# Substitutions in a minibinder against an Activator of Hsp90 ATPase homologue domain

The target is an Activator of Hsp90 ATPase homologue 1/2-like C-terminal domain-containing protein.

Target sequence: MNQKTKIKRNLEDKSITVSREFKAPLELVWRAYTEEEFLNQWWGPSPWRVETKSMDFREGGYWHYAMVGPENQRHWARMNYIKINKHKKFDMEDLFCDETGNIDGKLPTSKGEAIFTKTESGTNVDFKLKYPTQEALNQIIEMGFEQGISQCSDQLEVLLSKLVK

Starting binder: MRKKSKADEAIEEMRRILEEVEKSPEARKRMLRLYGPLGMGGGSGFLRLLADIKDDPSRTEEEKKELSKRFRRVHKKFLKEVFKLKKEAQ

Computed backbone of the complex, before any changes:
Amino acid sequence: MNQKTKIKRNLEDKSITVSREFKAPLELVWRAYTEEEFLNQWWGPSPWRVETKSMDFREGGYWHYAMVGPENQRHWARMNYIKINKHKKFDMEDLFCDETGNIDGKLPTSKGEAIFTKTESGTNVDFKLKYPTQEALNQIIEMGFEQGISQCSDQLEVLLSKLVK
Amino acid sequence: MRKKSKADEAIEEMRRILEEVEKSPEARKRMLRLYGPLGMGGGSGFLRLLADIKDDPSRTEEEKKELSKRFRRVHKKFLKEVFKLKKEAQ
Repeated sequence: MNQKTKIKRNLEDKSITVSREFKAPLELVWRAYTEEEFLNQWWGPSPWRVETKSMDFREGGYWHYAMVGPENQRHWARMNYIKINKHKKFDMEDLFCDETGNIDGKLPTSKGEAIFTKTESGTNVDFKLKYPTQEALNQIIEMGFEQGISQCSDQLEVLLSKLVK
Repeated sequence: MRKKSKADEAIEEMRRILEEVEKSPEARKRMLRLYGPLGMGGGSGFLRLLADIKDDPSRTEEEKKELSKRFRRVHKKFLKEVFKLKKEAQ
């Protein structure tokens, strides 16, 4: 399969990097990763969808949302924004939480970054997540993250193609 | 006999679906509705169930290890079938 999403594991670093080029202007791709209106449309691999409870995209802010299944199953998550260099890069923590936003200390967290680079035909995004242990990285892979993020990236490509037309 | 954990229930449900997936459209449909959001943010009945096993005060460390192994093994088989069905639906 010729997947446009490139995934690289670094087992020594306990990280996974997802790289994808989108045929869209950098500012639009940035908005797609940083605005709930866009994230709600693509960050959930169908038939799962995202419902944002609240979002405050700023340094020290967060995105609190549910991943909602076809039987209304809900898995809550939180992304805490650490550093933001608009239209270039943001750093974050990716966390599991409950409906009220309380962090679930029993589940692993990751630290990550998203880097946005203008290319000749659009925008490349490098999305990297680093885990505290090899076992946490292994568990994320076992959950199907590589397939999930690839499907979501395909969904974002479709969304962006409609917006640039 | 101890009370069935959520992990035990999940294993039994996945096994039941796996046994029927080749002959039952209903089983295939249920599999495609239940497999979860594939590690995308918060999407982790898998991780939740592993944590529940780890924290179960009614089990020895050996029993926890065995249950975790069995759950991960059945889950791996379940996802393989999910990906196979998703490819067939393309």

All structures and effects on binding here are computed, and none has been tested experimentally.

## 1. F46H and L79V

Do F46H and L79V sacrifice predicted binding strength?

Yes, a great deal. In binder helix 3, F46 lies against the target's Q139, E142 and M143, while the smaller histidine keeps only M143. In helix 4, valine barely reaches M143, which L79 packs against. Both substitutions thin the cover over this methionine's helix, though their effects cannot be separated.

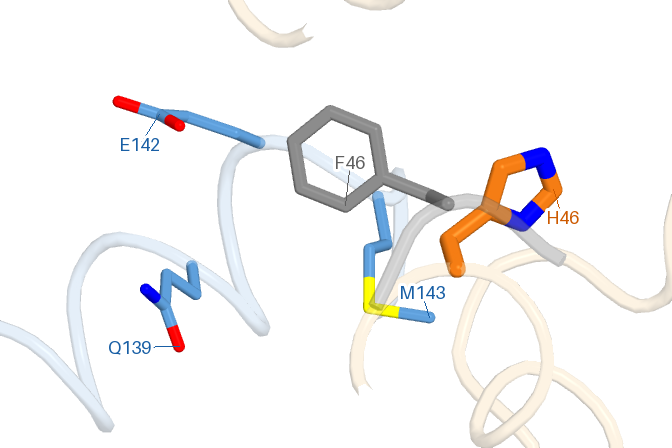
F46H near the target's Q139, E142 and M143, with the old side chain gray, the new one orange and target residues blue. In every panel, a dashed line is a polar contact in that particular model; the text counts only contacts that most of the models share.

## 2. G42V and F46M

Is combining G42V and F46M neutral for modeled binding?

No, it is strongly detrimental. The binder's loop residue G42 only grazes the target, whereas valine meets the target's W48. Methionine at 46 keeps E142 and M143 but loses Q139. A stiffer loop, the missing ring or both could be responsible.

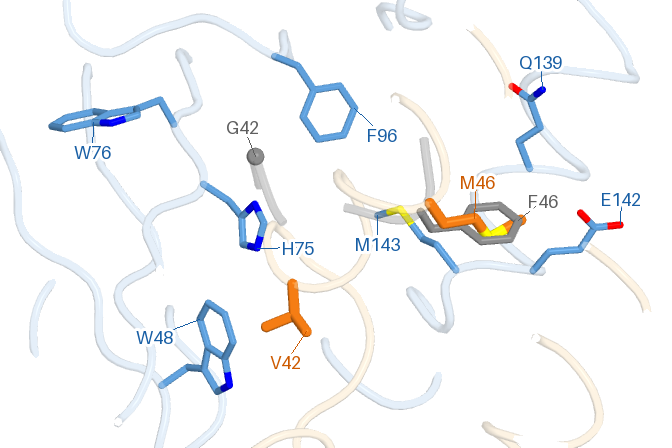
G42V and F46M with the target's W48, H75, F96, Q139, E142 and M143.

## 3. L79K

How is the L79K variant predicted to bind compared with the running best?

Much more weakly. Lysine gives up leucine's packing on the target's M143 and instead hydrogen-bonds to the backbone of I141 and E142. These polar contacts appear to be a poor substitute for nonpolar cover on the methionine.

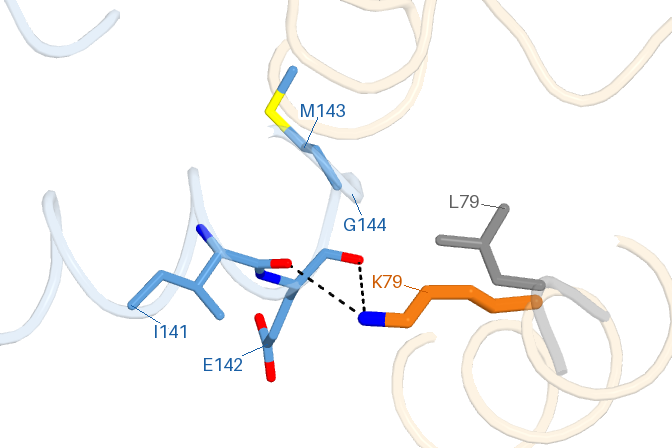
L79K beside the target's I141, E142, M143 and G144.

## 4. F46L

Claim: the F46L variant is a better predicted binder than the running best. Agree or disagree?

Disagree; it is expected to bind worse. Leucine retains the target's M143 but loses Q139 and E142. Being hydrophobic seems insufficient here, as the broad ring spans more of the target helix.

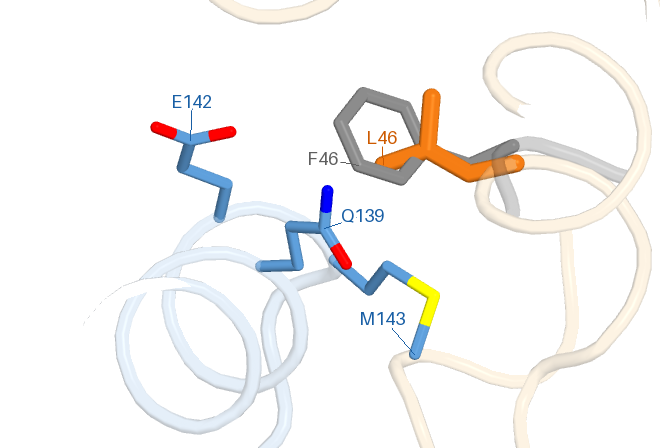
F46L with the target's Q139, E142 and M143.

## 5. F46Y

Does F46Y cost any predicted binding strength?

No, strength is roughly preserved. Tyrosine keeps the ring against the target's Q139 and M143, and hydrogen-bonds to E142 where phenylalanine packs on it. The shared ring probably explains the tolerance. With no clear gain, the starting design remains the running best.

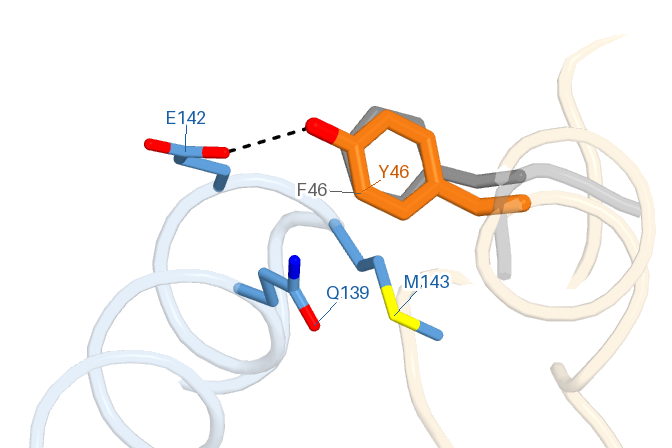
F46Y against the target's Q139, E142 and M143.

## 6. Y35E and G39N

Are Y35E and G39N together a neutral change in the model?

Yes, about neutral. Y35, in binder helix 2, packs on the target's P47 and hydrogen-bonds to the S46 backbone, and glutamate gives up both. In the binder's loop, position 39 makes only glancing contact as either glycine or asparagine. The tyrosine's contacts therefore look dispensable.

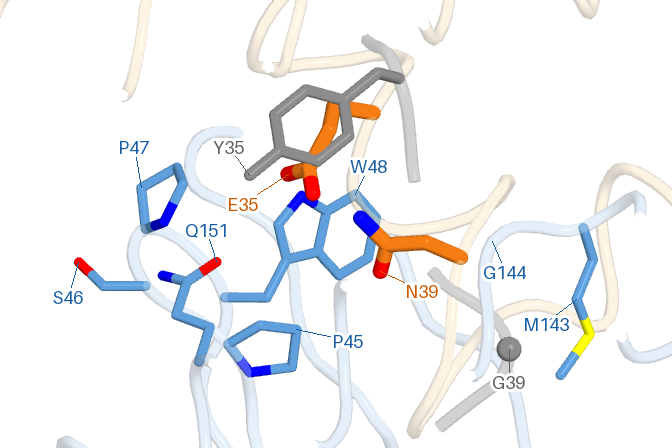
Y35E and G39N near the target's P45, S46, P47, W48 and M143.

## 7. Y35H and L47F

How does the variant with Y35H and L47F compare with the running best in predicted binding?

It binds about equally. Histidine at 35 only brushes the target's P45–W48 loop, losing tyrosine's hold there. In binder helix 3, phenylalanine meets the same target residues as L47: F96, P108, Q139 and M143. This largely nonpolar pocket apparently accommodates a ring.

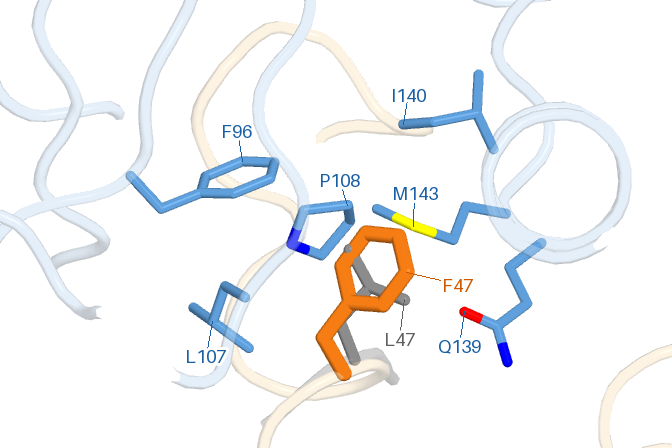
L47F among the target's F96, P108, Q139 and M143.

## 8. L47M

Claim: L47M improves predicted binding over the running best. Agree or disagree?

Agree, it is modeled to bind better and becomes the running best. Methionine keeps leucine's partners and also reaches the target's I140, plausibly because its flexible, unbranched chain extends farther. The binder's R33 loses its hydrogen bond to the target's P70 backbone, but that happens in every variant so far, regardless of outcome.

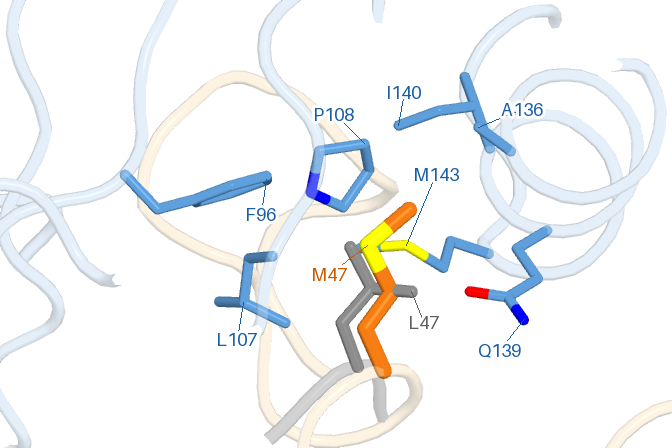
L47M with the target's F96, P108, Q139, I140 and M143.

## 9. L38T

Is L38T expected to sacrifice binding strength?

Yes, strength falls. The binder's loop residue L38 packs on the target's G148 and makes a backbone hydrogen bond with F145. Threonine rests on G144 instead, and the binder's M40 loses the target's P45. Branching close to the backbone may unsettle the loop.

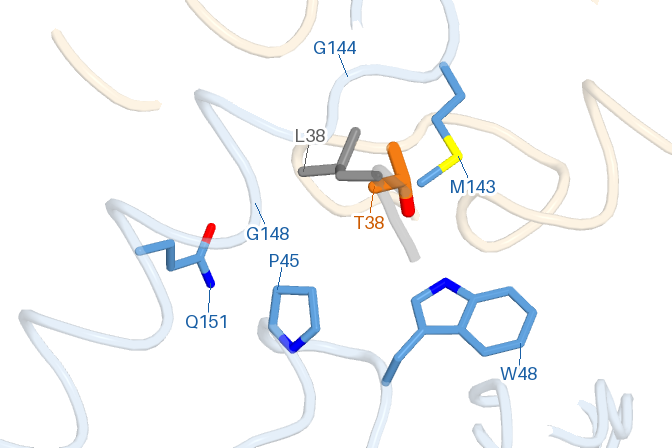
L38T near the target's P45, G144 and G148.

## 10. S44T and R72M

Is pairing S44T with R72M neutral for predicted binding?

No, it is highly detrimental. In binder helix 3, position 44 trades the target's F96 for M143. In helix 4, uncharged methionine cannot keep R72's salt bridges to the target's E135 and E142. Losing that charge pairing is a plausible cause, though the threonine may contribute.

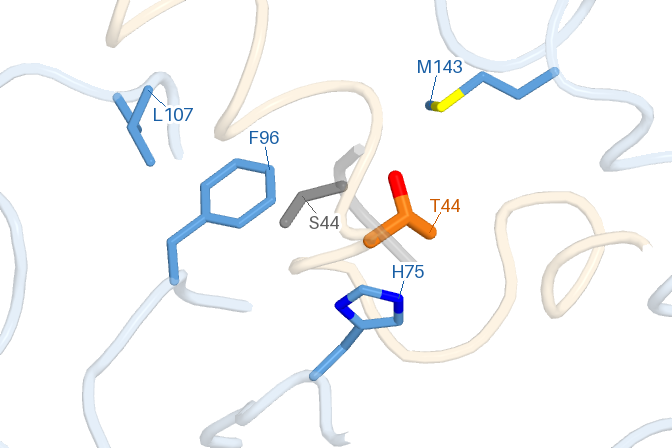
S44T with the target's H75, F96, L107 and M143.

## 11. P37G and G41K

How is the variant with P37G and G41K expected to bind relative to the running best?

More tightly, and both substitutions are carried forward. Glycine at the end of binder helix 2 surrenders proline's packing on the target's W48 and M67. In the loop, G41 hardly touches the target's strands, but lysine lays its chain across Y65, M67, A77 and F96 and forms a salt bridge with D94.

The backbone bond to the target's F145 also passes from the binder's L38 to G39, and its S44 gains a hydrogen bond to the target's H75. Lysine suits a nonpolar surface bordered by an acid, while glycine may let the loop settle, but neither is tested alone.

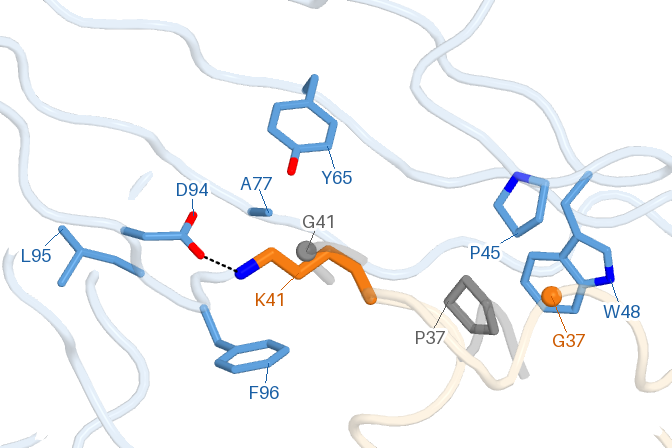
P37G and G41K with the target's W48, Y65, A77, D94 and F96.

## 12. R72H and F83Q

Claim: R72H with F83Q makes a better predicted binder than the running best. Agree or disagree?

Disagree; modeled binding is far worse. Histidine, shorter and mostly uncharged, replaces the salt bridges to the target's E135 and E142 with a hydrogen bond to E142. Farther along binder helix 4, glutamine keeps F83's contact with Q147 but loses G144. Either loss could matter.

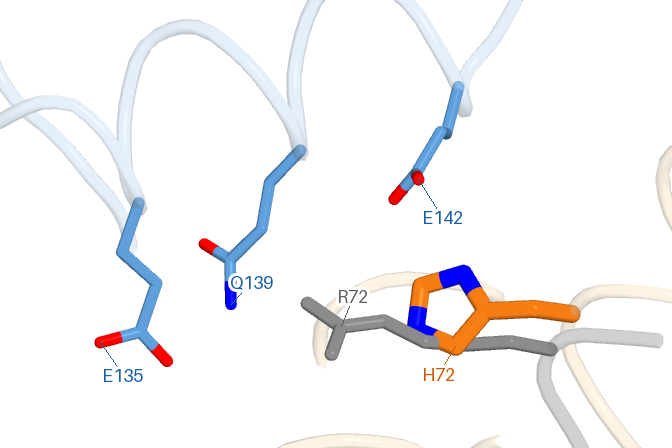
R72H near the target's E135, Q139 and E142.

## 13. G36M and S44D

Do G36M and S44D give up predicted binding strength?

Yes, by a wide margin. Methionine in binder helix 2 packs on the target's P45 and P47, where glycine makes little contact. Aspartate keeps serine's contacts with the target's H75 and F96, so the side-chain contacts do not explain the drop. Charge beside F96 may be costly, as may the loss of the binder's G39 backbone bond to F145.

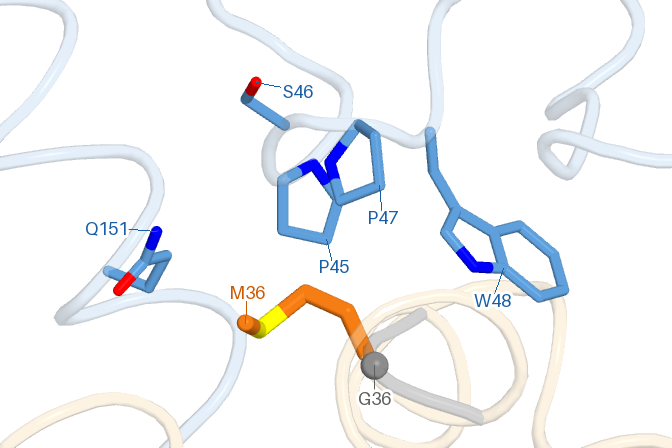
G36M beside the target's P45, S46, P47 and W48.

## 14. F46T and A51E

Are F46T and A51E neutral as far as computed binding goes?

No, they are detrimental. Threonine has no stable contact where F46 covers the target's E142 and M143. Along the same binder helix, glutamate exchanges alanine's packing on the target's K106 for a hydrogen bond to Q139. The result fits a need for the ring, without isolating it.

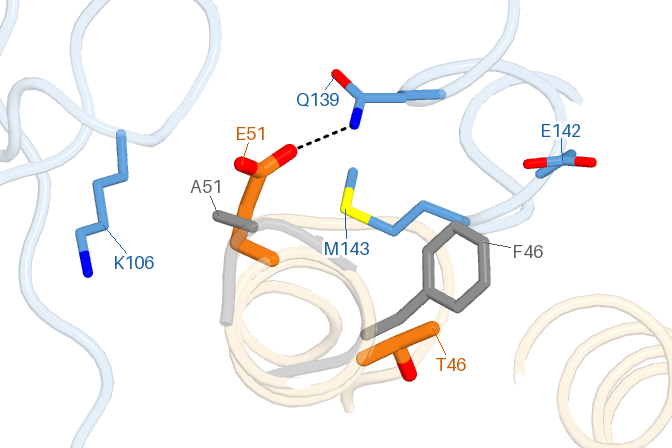
F46T and A51E with the target's K106, Q139, E142 and M143.

## 15. G43V and R72Q

How does predicted binding with G43V and R72Q compare with the running best?

It is much weaker. Valine in the binder's loop packs on the target's M143, which glycine only skims, while glutamine at 72 loses hold of E135 and E142. Every replacement of R72 accompanies a large drop, suggesting that its charge matters, although each comes with another substitution.

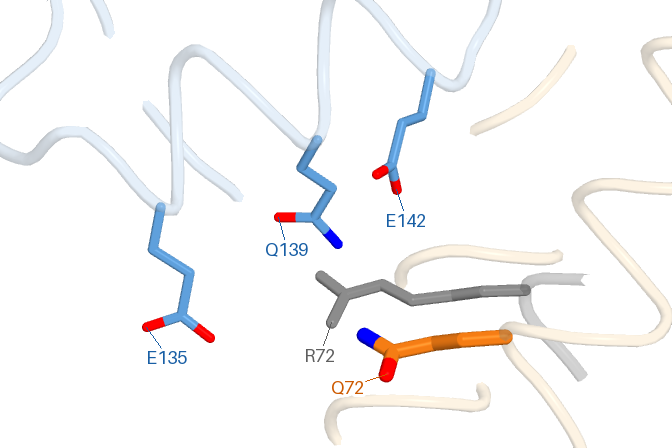
R72Q with the target's E135, Q139 and E142.

## 16. F46R and K86V

Claim: the variant with F46R and K86V should bind better than the running best. Agree or disagree?

Disagree; it is predicted to bind worse. Arginine at 46 finds no lasting partner despite the target's nearby E142, and the binder's R72 loses its bridge to E135. In binder helix 4, valine cannot make K86's hydrogen bond to the target's Q151. Both substitutions remove contacts, so the cause may be shared.

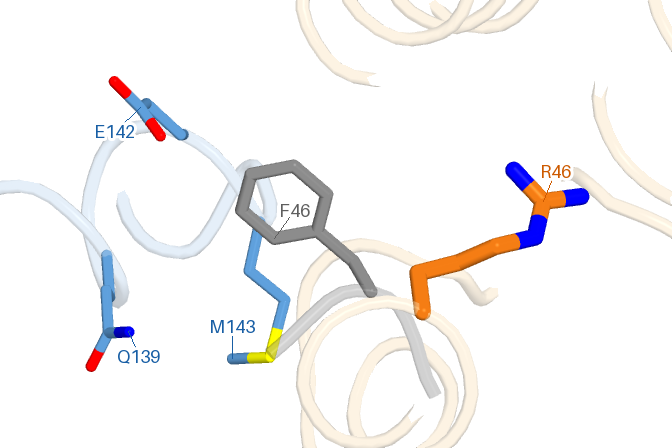
F46R near the target's Q139, E142 and M143.

## 17. L34R and M47L

Do L34R and M47L sacrifice predicted binding strength?

No, strength improves, and both are kept. In binder helix 2, arginine turns leucine's packing on the target's E71 into a salt bridge, a better chemical match for an acid. Restoring leucine at 47 gives up I140 but keeps the rest of the pocket. Since methionine does better in variant 8, arginine is the likelier source of the gain, though it is not tested alone.

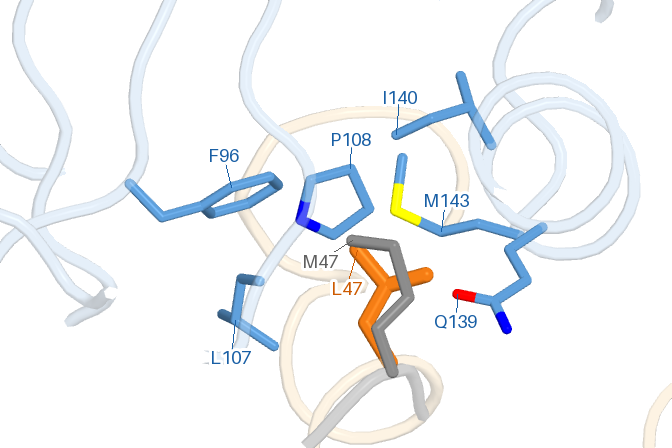
M47L among the target's F96, P108, Q139, I140 and M143.

## The resulting design

Variant 17 is the overall best, carrying L34R, P37G and G41K relative to the start. It is predicted to bind far better than the starting design, and its interface is modeled with confidence.

Final binder: MRKKSKADEAIEEMRRILEEVEKSPEARKRMLRRYGGLGMKGGSGFLRLLADIKDDPSRTEEEKKELSKRFRRVHKKFLKEVFKLKKEAQ

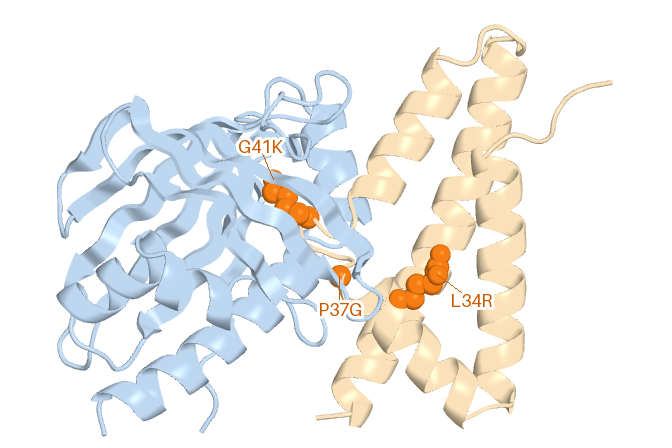
The final complex, with the target pale blue, the binder pale orange and side chains that differ from the start as orange spheres.

## What does this target want from a binder?

The predictions favor nonpolar cover around the target's M143 and F96. That means phenylalanine or tyrosine at binder position 46, leucine at 79, and methionine or leucine at 47, where phenylalanine also seems tolerated. The binder's M40, never varied, lies among the target's W43, F145, I149 and C152.

They also favor long, positive side chains facing the target's acids: the binder's R72 with E135 and E142, K41 with D94, and R34 with E71. Support for each comes from paired substitutions. The binder's R48 and D55, also never varied, pair with the target's D104 and K106, while position 35 appears permissive.

The models argue against losing the six-membered ring at binder position 46, placing lysine at 79 or threonine at 38, and removing the charge at 72. Less certainly, they favor keeping S44, F83, K86 and the glycines at 36, 42 and 43, since variants that replace them fare worse even when they add contacts.